The target is a Lachnospiraceae transcriptional regulator with an XRE-family helix-turn-helix domain. Its binding site is a largely hydrophobic surface formed by helices and their flanking loops.

Target sequence: MENAVNRRILELCKERGYTVYRLSSLSGIPTSTITSILKRNNAPTIPTLQKICQALDLTLAQFFSQGFDTLTPSQSEYLEEFTRLNPHERELVLAYIRGITDARSGNEKSSKTSSRKKSKE

The starting design is an 82-residue minibinder with two helices: SLREELERHERRAQELLDELMEKHEEFIEQIEEIKEQIGRGPSRKLIRKLRRVQRKMRKIKDKLVKEIEEELREIKKIKKAL

All structures and effects on binding here are computed rather than measured, and may be mistaken. Each mutant is compared with the parent sequence, the best design so far, and its changes are kept only where stated.

## Binder positions 24 and 25

What does H24Y+E25Q do on the first helix? Predicted affinity rises sharply, and this mutant becomes the parent sequence. His24 touched the target's Ala4 and Phe68. The larger Tyr24 also reaches Val5 and Phe64, and hydrogen-bonds to the backbone of Gln66 instead of Phe68. Gln25 bonds to the target's Ala4 backbone, where glutamate made little contact. Either change, or both, could be responsible.

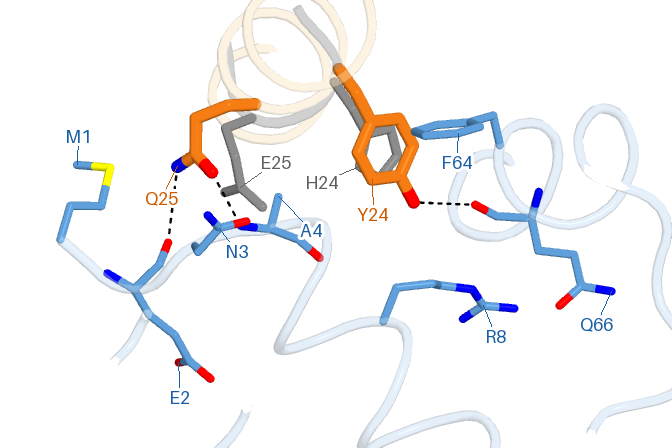
H24Y+E25Q, with old side chains gray, new ones orange, and target residues including Ala4, Phe64 and Gln66 blue. Each close-up shows one of several predicted models, with close polar atoms joined by dashes; a bond that most other predictions lack is treated as absent in the text.

## Binder positions 68 and 72

How does the second helix take I68K+L72H? The mutant is predicted to bind far worse. Ile68 rested against the target's Leu60, and Leu72 against its Gln50. More polar replacements may spoil that packing, but the model cannot place this mutant reliably.

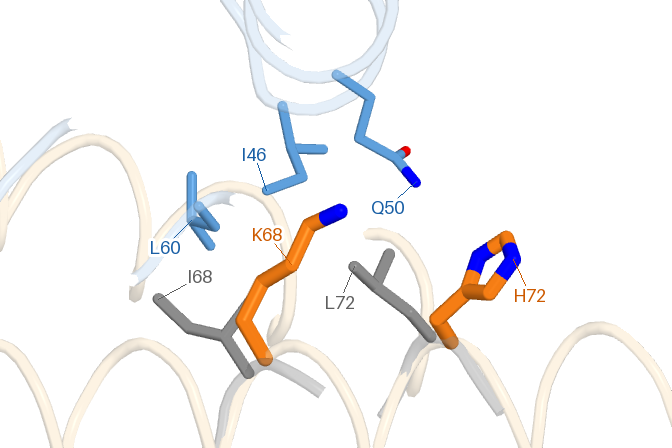
I68K+L72H overlaid on the parent's pose, near target Ile46, Gln50 and Leu60.

## Binder positions 17 and 29

What should we expect from L17E+E29L? Predicted affinity falls steeply. Leu17 nestled among the target's Ile46, Leu49 and Phe64. Glutamate keeps only Ile46, bonding to its backbone while binder Gln14 loses that bond. Charge in a hydrophobic patch is the likely problem, though position 29 also loses target Met1.

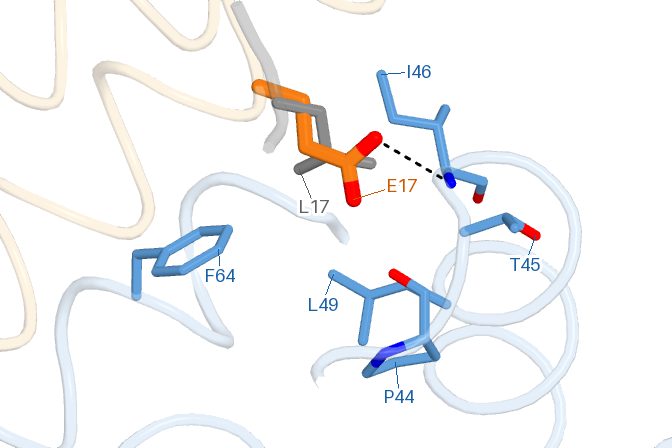
L17E beside target Ile46, Leu49 and Phe64.

## Binder positions 29 and 56

Does E29D+K56E matter? Predicted affinity is about the same. The shorter Asp29 lets go of the target's Met1, suggesting that this contact is dispensable. The charge reversal at 56 involves no lasting target contact before or after.

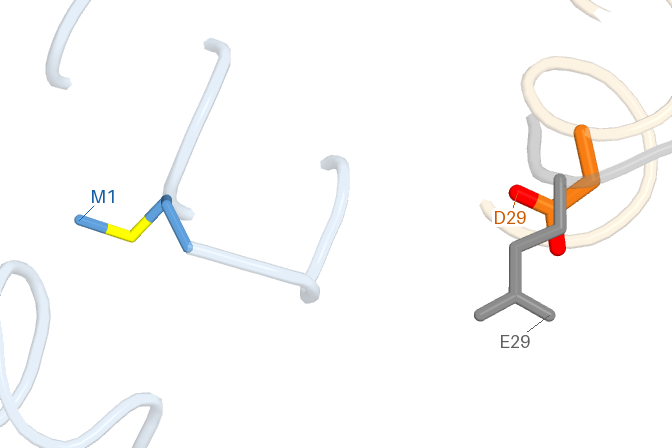
E29D and target Met1.

## Binder positions 28, 54 and 61

What happens with I28Q+Q54R+K61H, spanning both helices? The predicted effect is negative. Gln28 adds a bond to the target's Gly67 backbone, Arg54 meets its Asp69, and His61 trades a bond to its Ser65 for packing against Phe68. Binder Glu32 loses its salt bridge to target Arg7, which may contribute, but no change can be blamed alone.

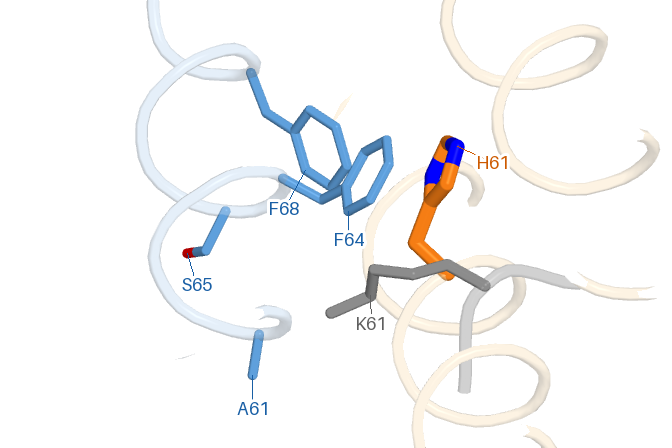
K61H near target Phe64, Ser65 and Phe68.

## Binder positions 21 and 57

Where does M21Y+M57V lead? Predicted affinity holds steady. Tyr21 keeps methionine's contacts with the target's Val5, Pro44 and Phe64, adds Ala43 and Leu49, and bonds to the Pro44 backbone. Val57 still touches target Phe68. Extra contacts need not mean better predicted binding.

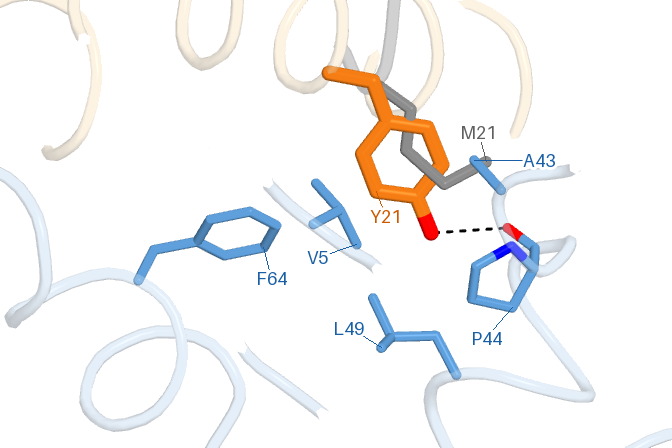
M21Y among target Val5, Ala43, Pro44, Leu49 and Phe64.

## Binder positions 54 and 57

And Q54R+M57Y, a helical turn apart? Predicted affinity is higher, and both changes join the parent sequence. Gln54 only grazed the target, whereas the longer Arg54 hydrogen-bonds to its Phe68 backbone. Tyr57 exchanges packing against Phe68 for a bond to the target's Phe64 backbone. Together they suggest that long hydrogen-bond donors suit the exposed backbone here.

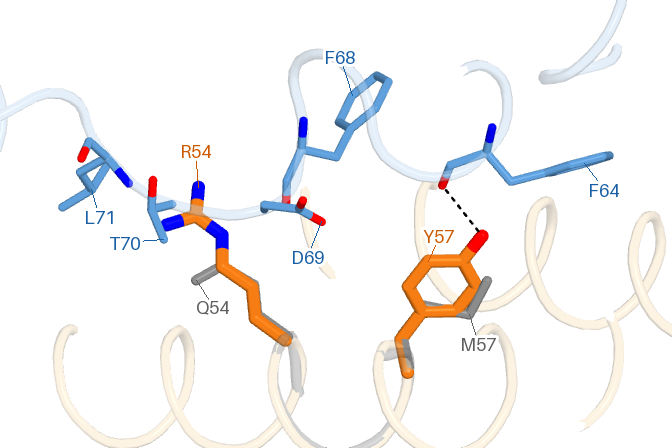
Q54R+M57Y alongside target Phe64, Phe68 and Asp69.

## Binder positions 47 and 61

What comes of I47L+K61H? The predicted effect is neutral. Neither residue at 47 stays in touch with the target. His61 keeps the target's Phe64, adds Ala61 and Phe68, and bonds to the Ala61 backbone instead of Ser65. Binder Ile68 meanwhile loses target Leu60, perhaps offsetting any gain.

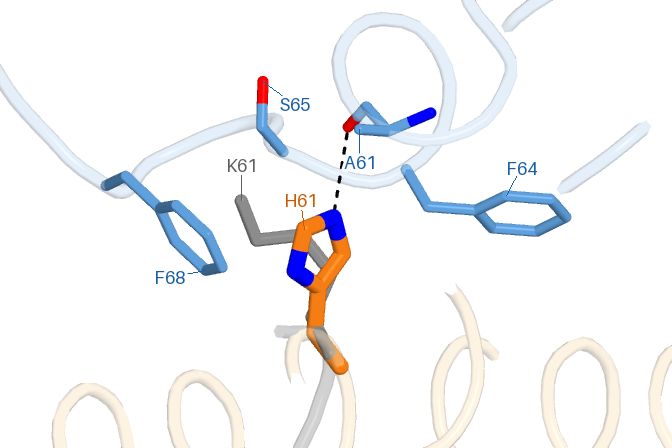
K61H with target Ala61, Phe64, Ser65 and Phe68.

## Binder positions 24 and 51

What if histidine returns, in Y24H+R51N? The mutant is predicted to bind about as well. His24 loses the target's Phe68 but retains Ala4, Val5 and Phe64 and bonds to Gln66. Position 51 had little contact to lose. Tyrosine itself therefore seems unnecessary at 24 in this background.

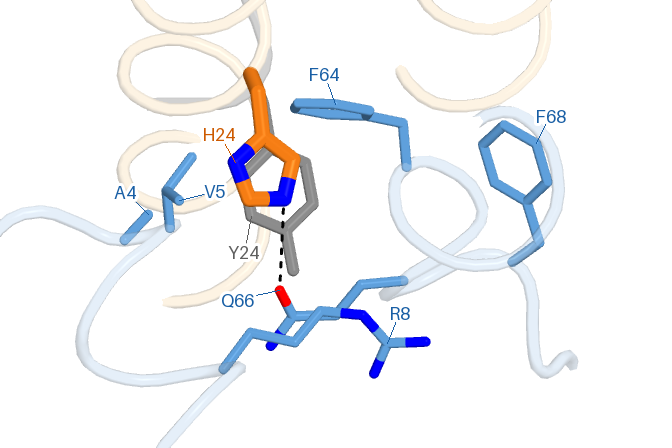
Y24H near target Ala4, Val5, Phe64 and Gln66.

## Binder positions 24, 25 and 54

How does Y24L+Q25K+R54L fare? It is much less likely to bind, by the model. Leu24 loses the target's Ala4 and Val5, while Lys25 and Leu54 give up backbone bonds to its Ala4 and Phe68, respectively. The binder shifts position, plausibly because several anchors vanish together.

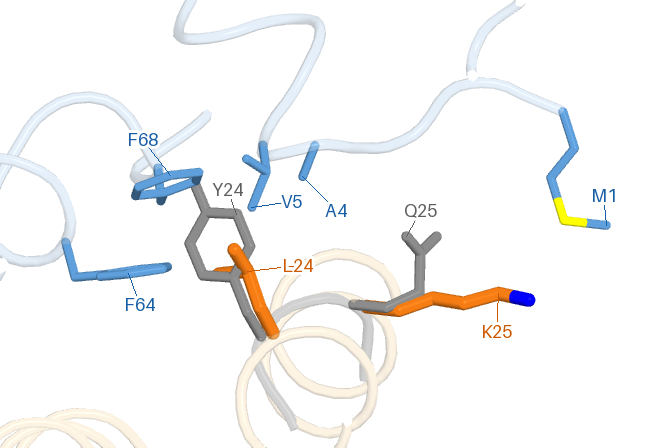
Y24L+Q25K beside target Met1, Ala4, Val5, Phe64 and Phe68.

## Binder positions 27 and 43

Will F27L+S43D make a difference? Predicted affinity is essentially unchanged. Leucine lies against the target's Phe68 as phenylalanine did, so a ring appears optional at 27. Position 43, in the binder's loop, makes no stable target contact either way.

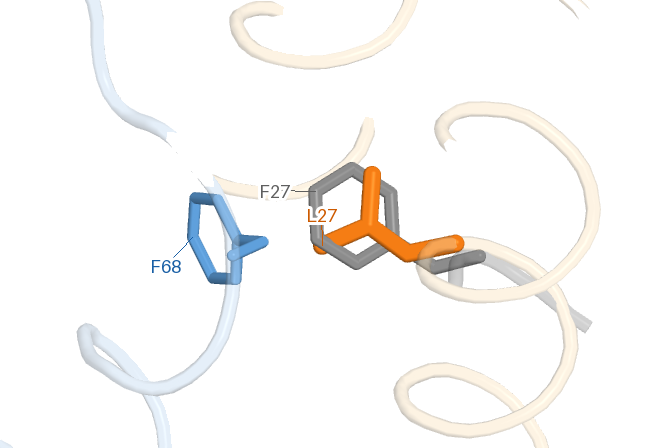
F27L and target Phe68.

## Binder positions 13, 14 and 43

What follows from A13M+Q14D+S43G? Predicted affinity is far lower. Gln14 lay against the target's Thr45 and Ile46 and bonded to the Ile46 backbone. Aspartate, shorter and lacking the amide, loses all of this, and binder Leu17 and Met21 also shed contacts. That probably outweighs Met13's new packing against Ile46, while Gly43 stays out of contact.

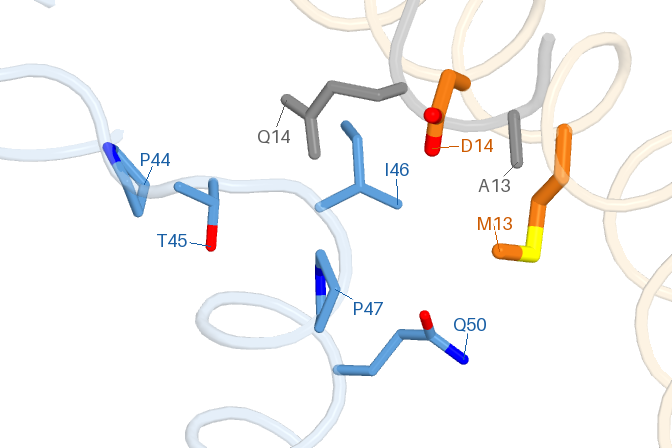
A13M+Q14D near target Thr45 and Ile46.

## Binder positions 14 and 44

What about Q14M+R44S? The predicted effect is strongly negative. Met14 reaches the target's Thr45 but loses both packing and hydrogen bonding at Ile46. Since binder position 44 hardly engages the target before or after, the likelier lesson is that length alone cannot replace glutamine's amide.

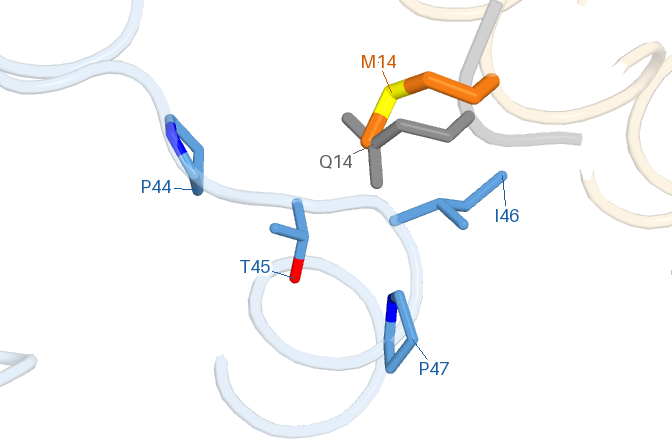
Q14M beside target Pro44, Thr45, Ile46 and Pro47.

## Binder positions 28, 31 and 61

What does I28Q+I31L+K61H bring? The mutant is predicted to bind better and becomes the parent sequence. Gln28 keeps the target's Ala4 and trades Phe68 packing for a Gln66 backbone bond. Leu31 newly touches target Gly67, and His61 again swaps the Ser65 bond for the target's Ala61 backbone. I28Q and K61H appeared earlier in a mutant predicted to bind worse, so Leu31 or the different background may matter.

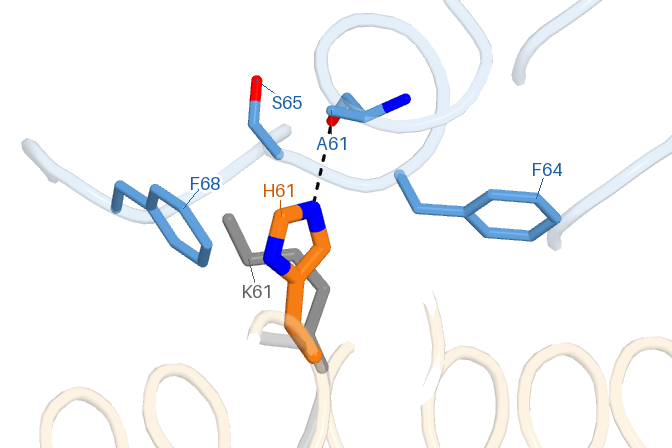
K61H among target Ala61, Phe64, Ser65 and Phe68.

## Binder positions 61 and 72

How does the interface respond to H61F+L72H? Predicted affinity falls a long way. Phe61 cannot form histidine's bond to the target's Ala61 backbone and keeps only Phe68. His72 bonds to target Gln50 but gives up leucine's packing there and against Ile46. Either loss could matter, and both mutants carrying L72H fare badly.

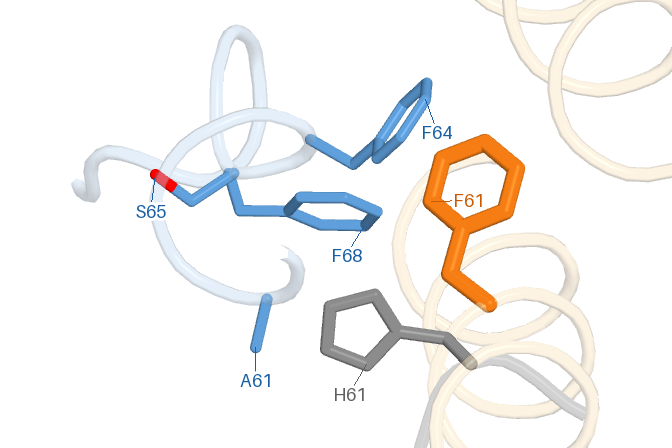
H61F near target Ala61, Phe64 and Phe68.

## Binder positions 24, 54 and 81

What would you guess for Y24F+R54Q+A81M? It is about as likely to bind, by the model. Phe24 preserves tyrosine's packing without the bond to target Gln66, suggesting that the ring matters more than the hydroxyl. Gln54 now bonds to the target's Gly67 and Phe68 backbone, apparently standing in for arginine. Position 81 remains outside the interface.

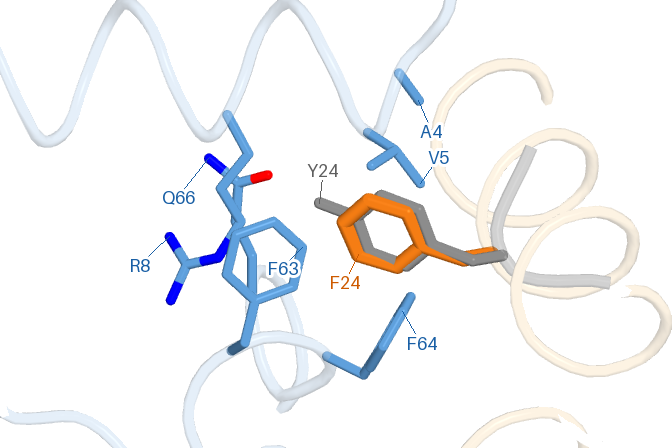
Y24F among target Ala4, Val5, Arg8, Phe64 and Gln66.

## Binder positions 13, 14 and 54

What is the effect of A13F+Q14I+R54K? Predicted affinity is much lower. No dependable pose emerges, so the new contacts are unknown. Isoleucine's side chain cannot reproduce Gln14's bond to target Ile46, a plausible cause, though added bulk at 13 or losing Arg54 could contribute.

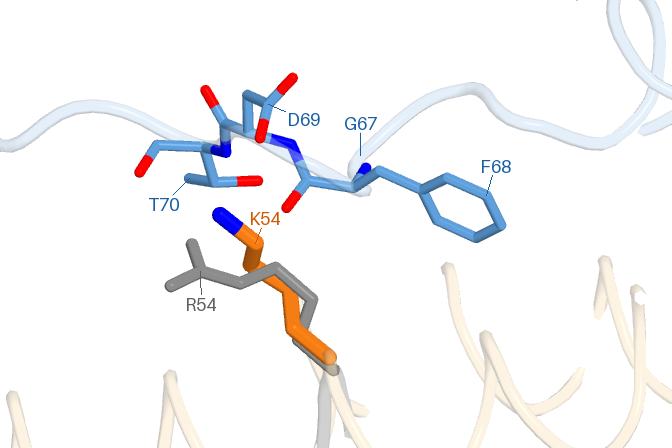
R54K overlaid on the parent's pose, near target Gly67, Phe68 and Asp69.

## Binder positions 25 and 27

How does Q25T+F27D compare? It is predicted to bind worse. The shorter Thr25 keeps the backbone bond to target Ala4 but loses the one to Glu2. Asp27 leaves target Gly67, and binder Met21 and Tyr24 lose some packing. Together, the changes may loosen the first helix's fit.

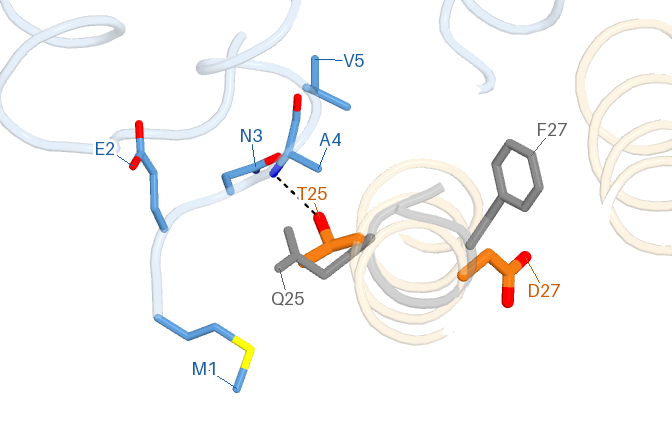
Q25T+F27D with target Glu2, Asn3 and Ala4.

## Binder positions 14 and 24

What do the aromatic changes Q14Y+Y24F do? The mutant is far less likely to bind, by the model, and its placement is too uncertain to read contacts from. Because Phe24 was tolerated earlier, suspicion falls on Tyr14, whose ring may not fit where glutamine met the target's Thr45 and Ile46.

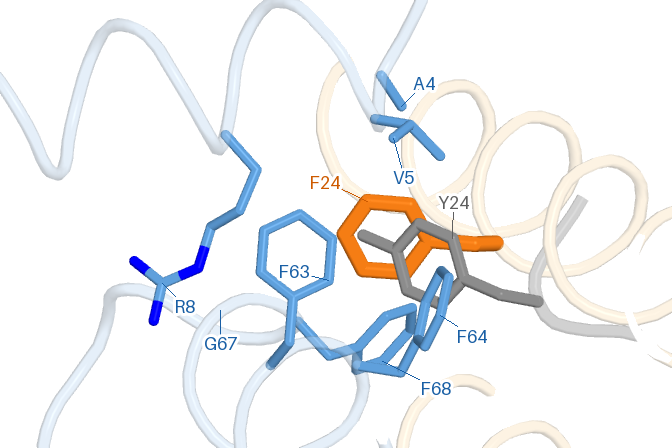
Y24F overlaid on the parent's pose, near target Ala4, Val5, Arg8 and Phe64.

## What the predictions favor

The best design carries H24Y+E25Q+I28Q+I31L+Q54R+M57Y+K61H and is predicted to bind far better than the start, with a confidently modelled interface.

Its sequence: SLREELERHERRAQELLDELMEKYQEFQEQLEEIKEQIGRGPSRKLIRKLRRVRRKYRKIHDKLVKEIEEELREIKKIKKAL

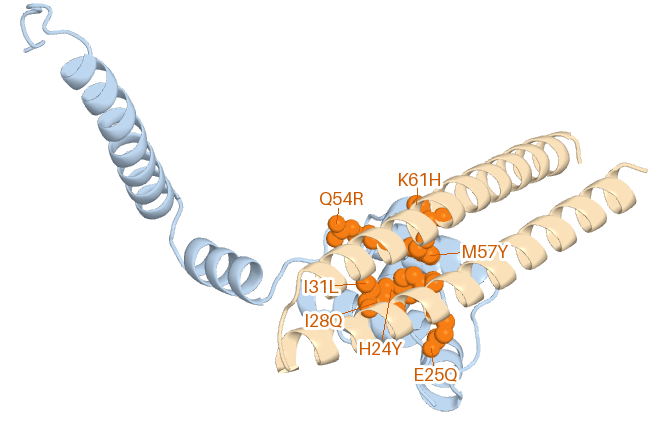
The final complex, with the target pale blue, the binder pale orange and side chains that differ from the start as orange spheres.

The predictions favor a hydrophobic center, with binder Leu17, Met21 and a ring at 24 covering the target's Val5, Ile46, Leu49 and Phe64. Tyrosine is tolerated at 21, and histidine or phenylalanine at 24. Binder Leu72 extends the packing to target Gln50.

Around that center, they favor side chains that hydrogen-bond to the target's backbone. Binder Gln14 has the most consistent support, since every mutant replacing it has far lower predicted affinity, although each carries other changes. Gln25, Gln28, arginine or glutamine at 54, Tyr57 and His61 make similar bonds.

Judging from combined changes, the predictions argue against charge at binder positions 17 and 27, polar replacements at 68 and 72, and nonpolar side chains that remove the backbone bonds at 14, 54 or 61.